A nanobody against a putative bacterial pterin-4-alpha-carbinolamine dehydratase

The starting design was a nanobody that lay against a largely helical face of a putative bacterial pterin-4-alpha-carbinolamine dehydratase. All structures and binding effects here were computed, not measured, and may be mistaken.

Target: MPETLNPQQFNDLDNWDVDEKGQKISRSFKFKDFKEAWAFMSKCADYAEKMDHHPEWSNVYNKVEVTLTTHDAGGLTQKDLHLAQAMNSFSG

Starting nanobody: QVQLVETGGGLVQPGGSLRLSCTASGFTLSDYYNTWYRQAPGKQRELVAVIWDKDGSQNYTDSVRGRFTISRDNTKNMVYLQMNSLKPEDTAVYYCNVPNGDSWGQGTQVTVSS

Computed backbone of the complex, before any changes:
């Protein structure tokens, strides 16, 4: 059973919002165009698949909306934090 | 049995440099993208750098971009982190990892202090 994290453990995570219940984090990413948004999503998909942890997300043109949570744990875990950190690094 | 071992940490003055090394046993590092993480006291582990298995491209967290370089030597099954222009805020235990690794090694301590 993965250990859940509380909202304070996400204090150093830039640009992500923790929901009111402390169970999900979300971020909106905006890119120059669709090609850049898709390249970002492709890197994220590969990373997510290899860590066996996948986002809830959508894409419209140059925007990618992402929500992370760990369903098995009913909240946030280290996998959510690490995937969010990776997405931040891929967007830079 | 899969294991990652970090070496190369130490005490260094601000502005100094260190090179960290990561060796793997039980698998080939180049079959996966490789990461460096760090953990300062009282904080969560944070991603520092990624090197991609497909094309060797690299990504960095903003706080180290331009100062740190991740690299890989496939013939030695090793990943490196070259850290230049070190700052006190870089003080942490540094860990290498692969995406689906459940166990973490001991890490290597980097201390930047005047």
């Amino acid at each position: 059973m993965p250990e859940t994290l509380n909202p304070q453990q996400f204090n150093d995570l830039d640009n992500w919002d923790v929901d009111e219940k402390g169970q999900k984090i979300s971020r909106s990413f905006k890119f120059k165009d669709f090609k850049e948004a898709w390249a970002f999503m492709s890197k994220c998909a590969d990373y997510a698949e290899k860590m066996d942890h996948h986002p809830e997300w959508s894409n419209v043109y140059n925007k990618v909306e992402v929500t992370l949570t760990t369903h098995d744990a009913g909240g946030l875990t280290q996998k959510d934090l690490h995937l969010a950190q990776a997405m931040n690094s891929f967007s830079g | 049995q899969v294991q990652l071992v970090e070496t190369g940490g130490g005490l260094v003055q601000p502005g100094g440099s260190l090179r960290l090394s990561c060796t793997a046993s039980g698998f080939t590092l180049s079959d996966y993208y490789n990461t460096w993480y760090r953990q300062a006291p009282g904080k969560q582990r944070e991603l520092v750098a990624v090197i991609w298995d497909k094309d060797g491209s690299q990504n960095y967290t903003d706080s180290v971009r331009g100062r740190f370089t991740i690299s890989r030597d496939n013939t030695k099954n090793m990943v490196y982190l070259q850290m230049n222009s070190l700052k006190p805020e870089d003080t942490a235990v540094y860990y290498c990892n692969v995406p689906n690794g459940d166990s973490w090694g001991q890490g290597t301590q980097v201390t930047v202090s005047s």

Residues are numbered sequentially along each chain, not by an antibody scheme. The nanobody's three CDR loops gathered around the target's Lys43, Asp46, Tyr47, Lys50 and Met51, with CDR2 also reaching Ser89 and Phe90. Its framework covered the target's Leu81, His82, Gln85 and Ala86. Each step altered the best design so far, called the template.

The first step, P99I, replaced a CDR3 proline that rested on the target's Lys50 and Met51. The predicted effect on binding was a large improvement, and the variant became the template. Ile99 packed against the target's Tyr47 and Lys50, while the binder's Thr35 lost its contact with Tyr47 and its Tyr37 lost a hydrogen bond to that residue. A branched hydrocarbon probably fitted better between the aromatic ring and the lysine's aliphatic stem.

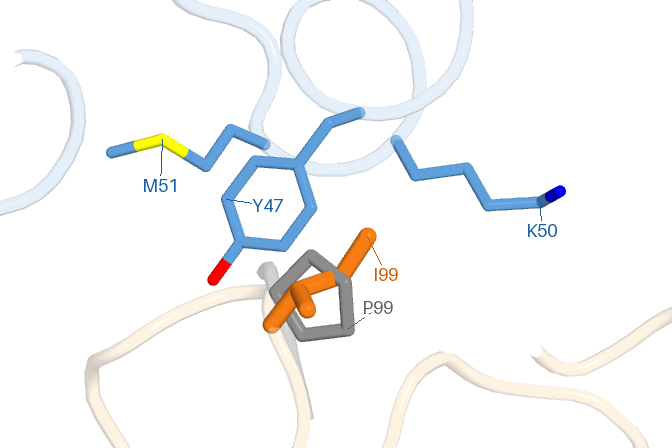
P99I is shown with the old side chain in gray, the new in orange, and the target's Tyr47, Lys50 and Met51 in blue. Throughout, dashed lines are the polar contacts of just the one model drawn; the text counts only contacts that most of the models share.

Y33G removed a CDR1 side chain that hydrogen-bonded to the target's Asp46 and lay against Asp46, Tyr47 and Lys50. So changed, the nanobody was expected to bind less strongly. Gly33 made no lasting contact, and the pose shifted, rearranging the framework contacts. The ring had probably helped to seat the binder.

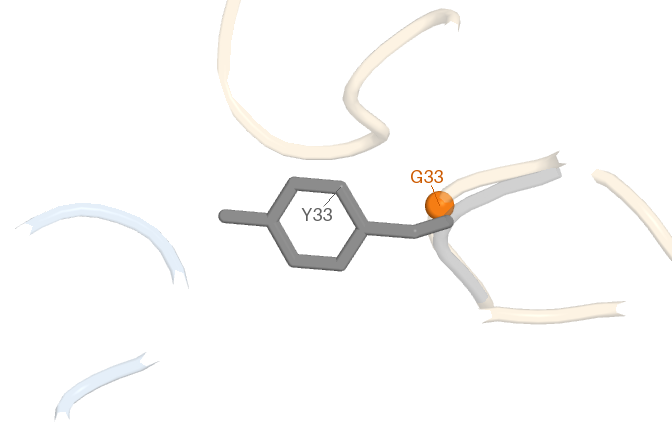
Y33G is shown with the old binder laid onto the new pose and no target residue near enough to draw.

N59M replaced a CDR2 asparagine that hydrogen-bonded to the target's Lys43 and the backbone of Ser89, and touched Ser89 and Phe90. As a result, predicted affinity fell sharply. No reliable binding arrangement emerged. Methionine is longer and lacks the amide, so both size and polarity may have mattered.

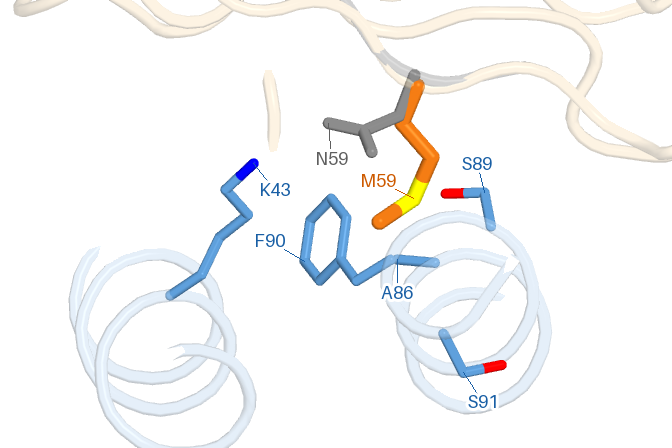
N59M is laid onto the earlier pose, near the target's Lys43, Ser89 and Phe90.

Y33R exchanged the tyrosine lying on the target's Asp46, Tyr47 and Lys50 for arginine. This variant was predicted to bind far less strongly than the template, and its placement was uncertain. Arginine might have paired with Asp46, but it presumably gave up the ring's packing while bringing positive charge near the target's Lys43 and Lys50.

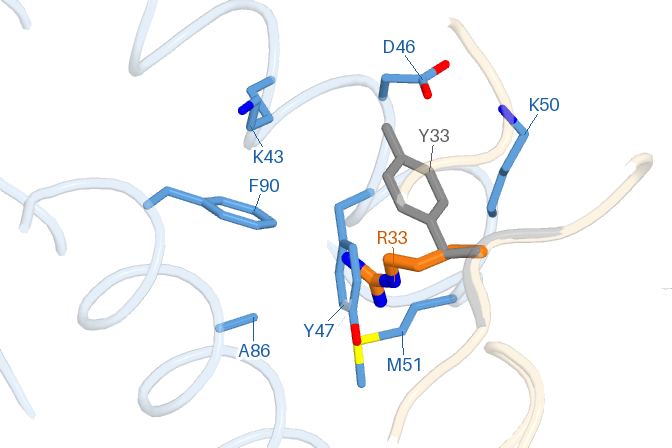
Y33R is laid onto the earlier pose, near the target's Lys43, Asp46, Tyr47 and Lys50.

S57R enlarged a CDR2 serine that only grazed the target's Lys43. The model indicated a much weaker interface. Arg57 also made little contact, and the binder's Asn59 lost its hydrogen bond to Lys43. Bulk, perhaps compounded by like charge, may have disturbed that lysine.

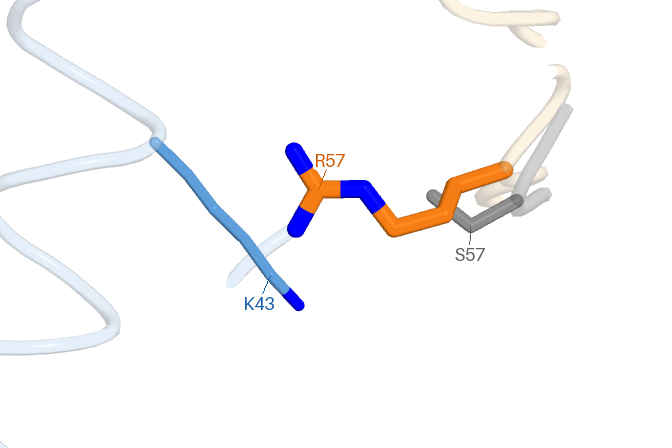
S57R is shown beside the target's Lys43.

S57W put tryptophan at the same lightly touching position. The computed effect was a large reduction in binding, with no dependable pose. Since charged and neutral large side chains both fared badly, limited room was a plausible shared cause.

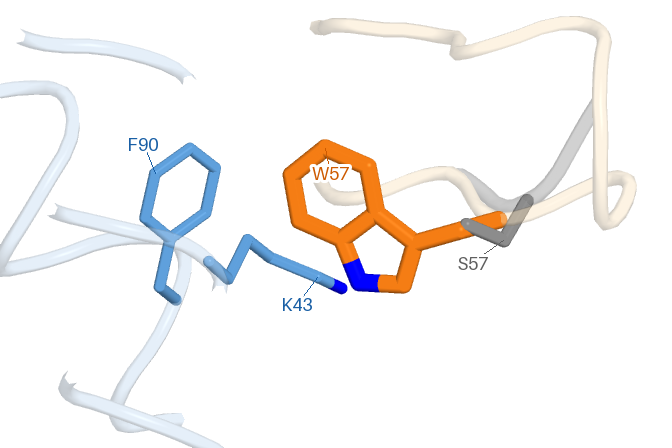
S57W is laid onto the earlier pose, near the target's Lys43 and Phe90.

V50P/N59F/I99L/N100Y altered four binder residues together. Val50 had touched the target's Tyr47, Asn59 had engaged Lys43, Ser89 and Phe90, Ile99 had packed on Tyr47 and Lys50, and Asn100 had brushed Lys50 and Met51. With these changes, the nanobody was expected to bind much less strongly. It could not be placed with confidence, and no single change could be blamed.

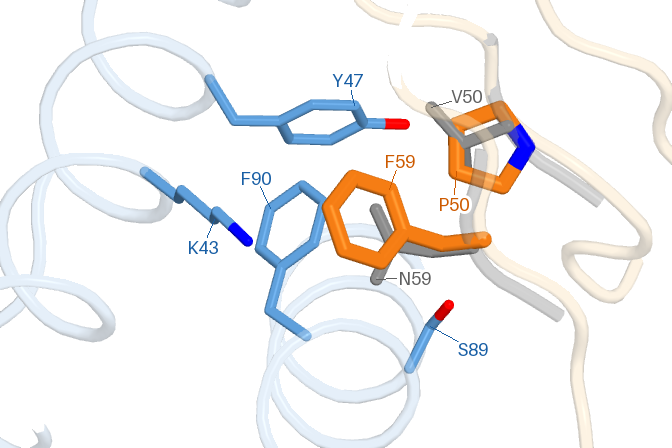
N59F and V50P are shown with the target's Lys43, Tyr47, Ser89 and Phe90.

N59P put proline in place of the asparagine bonded to the target's Lys43 and Ser89. Predicted affinity dropped steeply, again without a trustworthy pose. Like methionine, proline could not supply the amide's hydrogen bonds, and it may also have strained the backbone.

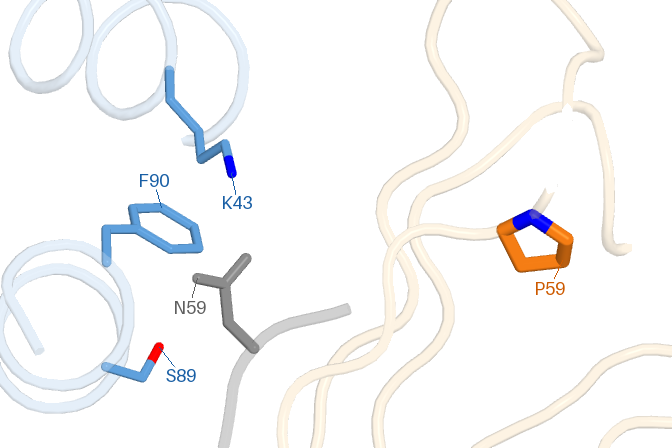
N59P is laid onto the earlier pose, near the target's Lys43, Ser89 and Phe90.

W52Q replaced a CDR2 tryptophan that packed against the target's Lys43, Asp46 and Phe90. The variant was predicted to bind more strongly and became the template. Gln52 only skimmed Asp46. The binder's Asn100 gained a hydrogen bond to the backbone of the target's Lys50, while its Leu47 and Asn59 lost theirs to Gln85 and Ser89. These contacts did not readily explain the gain, though the tryptophan may have crowded the site.

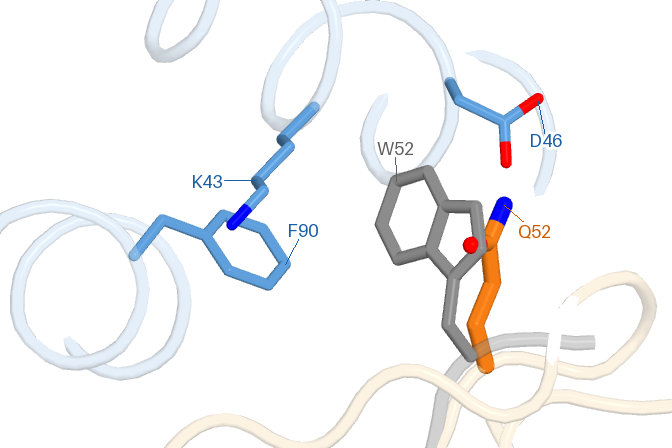
W52Q is shown with the target's Lys43, Asp46 and Phe90.

In Q52S/Q58T/I99V/G101N, the outgoing Gln52 had grazed the target's Asp46, Ile99 had lain against Tyr47, Lys50 and Met51, and Gln58 and Gly101 had made no regular contact. The model indicated a stronger interface, and all four changes entered the template. Val99 kept the same partners, and the other three new residues had none. An unfavorable approach of the binder's Lys54 to the target's Lys50 disappeared, as did Asn100's hydrogen bond. Less repulsion may have helped, but the credit could not be divided among the changes.

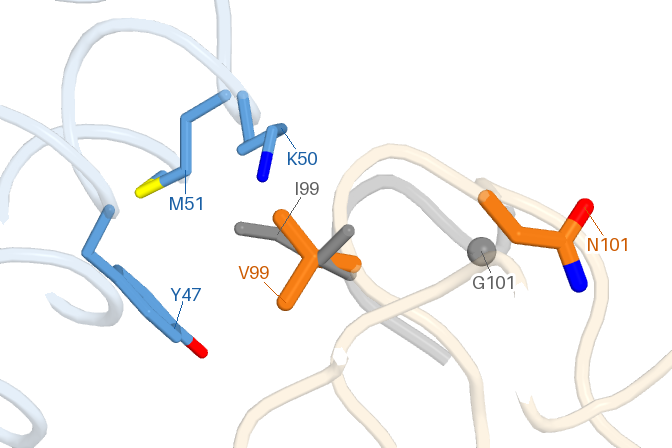
I99V and G101N are shown with the target's Tyr47, Lys50 and Met51.

V99N made polar the residue that sat against the target's Tyr47, Lys50 and Met51. Judged against the template, the predicted effect was a reduction in binding. Asn99 hydrogen-bonded to the backbone of Tyr47 and still touched Tyr47 and Met51, but left Lys50. The new bond probably did not repay the cost of stripping water from an amide in a nonpolar spot.

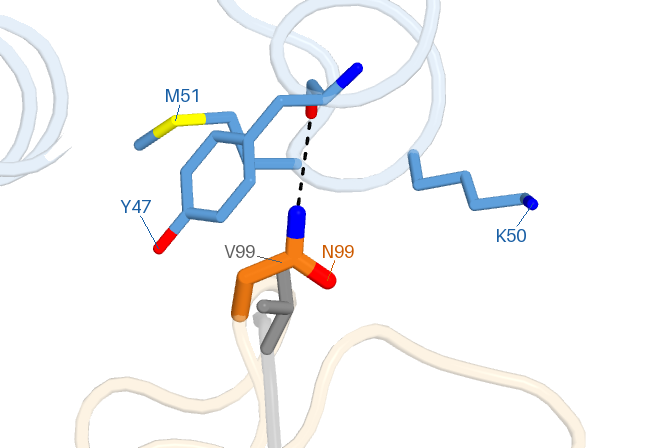
V99N is shown with the target's Tyr47, Lys50 and Met51.

T58A trimmed a CDR2 threonine that had no persistent partner on the target. The changed nanobody was expected to bind about as strongly, and the template stood. Ala58 likewise stayed clear of the target, which probably explained the indifference.

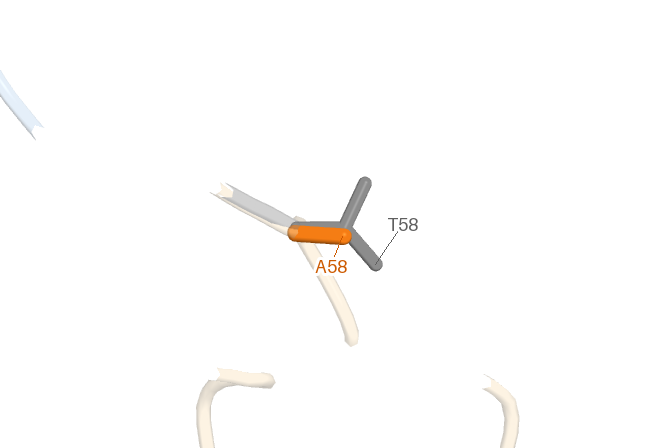
T58A is shown with no target residue near enough to draw.

Y33K substituted lysine for the tyrosine that bonded to the target's Asp46 and covered Tyr47 and Lys50. Computed affinity decreased greatly, and no convincing pose was found. As with arginine, a flexible cation seemed a poor substitute for a ring among the target's lysines.

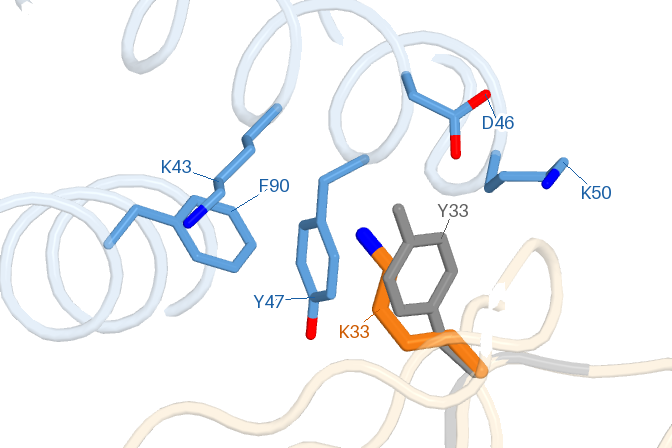
Y33K is laid onto the earlier pose, near the target's Lys43, Asp46, Tyr47 and Lys50.

V99F placed an aromatic ring where valine met the target's Tyr47, Lys50 and Met51. The variant was predicted to bind far less strongly than the template. Phe99 touched the same three residues, so the contacts alone did not account for the loss. The ring may have been too large to fit comfortably.

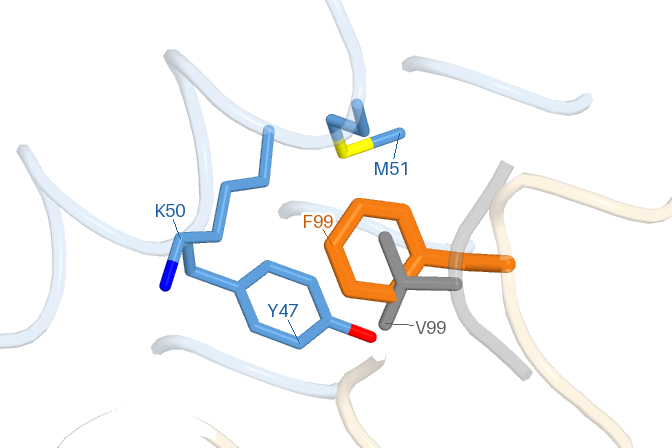
V99F is shown with the target's Tyr47, Lys50 and Met51.

Y33W enlarged the ring that lay on the target's Asp46, Tyr47 and Lys50. The model left the interface about as strong, and the template kept its tyrosine. Trp33 preserved the hydrogen bond to Asp46, packed on Tyr47 and Lys50, and reached the target's Lys43 and Phe90. The binder's Asn59 also regained its bonds to Lys43 and Ser89. An aromatic hydrogen-bond donor appeared sufficient, with no net reward for extra contact.

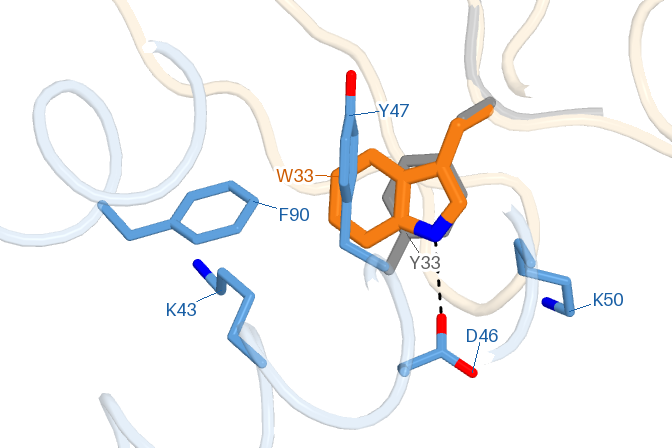
Y33W is shown with the target's Lys43, Asp46, Tyr47, Lys50 and Phe90.

V99P restored the original proline in place of the valine touching the target's Tyr47, Lys50 and Met51. The predicted effect was a reduction in binding. Pro99 kept all three partners, and hydrogen bonds even appeared elsewhere, so the cause was not evident from the contacts. Proline may have constrained CDR3 unfavorably, consistent with the first step.

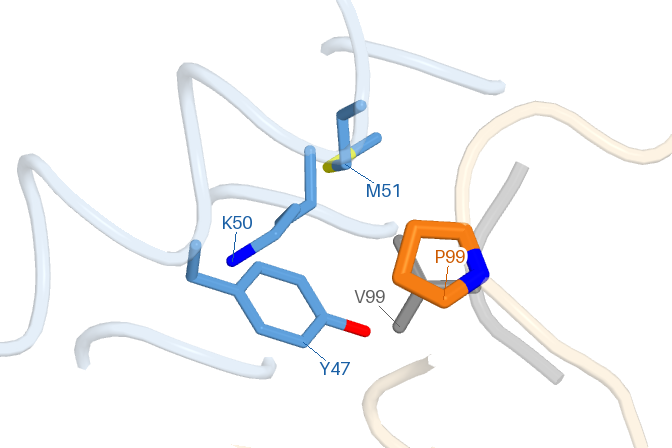
V99P is shown with the target's Tyr47, Lys50 and Met51.

The best design was therefore the template carrying W52S/Q58T/P99V/G101N relative to the start. It was predicted to bind far better than the starting nanobody, with a confidently modelled interface.

Final nanobody: QVQLVETGGGLVQPGGSLRLSCTASGFTLSDYYNTWYRQAPGKQRELVAVISDKDGSTNYTDSVRGRFTISRDNTKNMVYLQMNSLKPEDTAVYYCNVVNNDSWGQGTQVTVSS

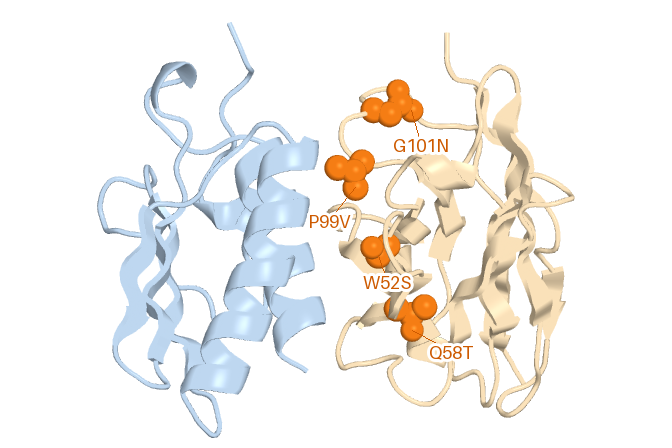
The final complex is shown with the target in pale blue, the binder in pale orange, and side chains differing from the start as orange spheres.

For this target, the predictions favored a branched aliphatic residue, valine or isoleucine, at binder position 99 against the target's Tyr47, Lys50 and Met51, rather than proline, asparagine or phenylalanine. Position 33 needed an aromatic residue able to hydrogen-bond to the target's Asp46, with tyrosine and tryptophan both serving and glycine, arginine and lysine disfavored. Along CDR2, the predictions favored asparagine over methionine or proline at 59, beside the target's Ser89 and Phe90, along with a small residue at 57 and a polar one smaller than tryptophan at 52. Position 58 accepted threonine or alanine.

Supporting contacts in the final model went untested: salt bridges from the binder's Asp53, Lys54 and Lys43 to the target's Lys50, Asp46 and Asp12, respectively, and framework contacts along the target's Leu81 to Ala86. Overall, the predictions favored a close fit around the target's Tyr47 and argued against added bulk or positive charge at position 57, near its Lys43.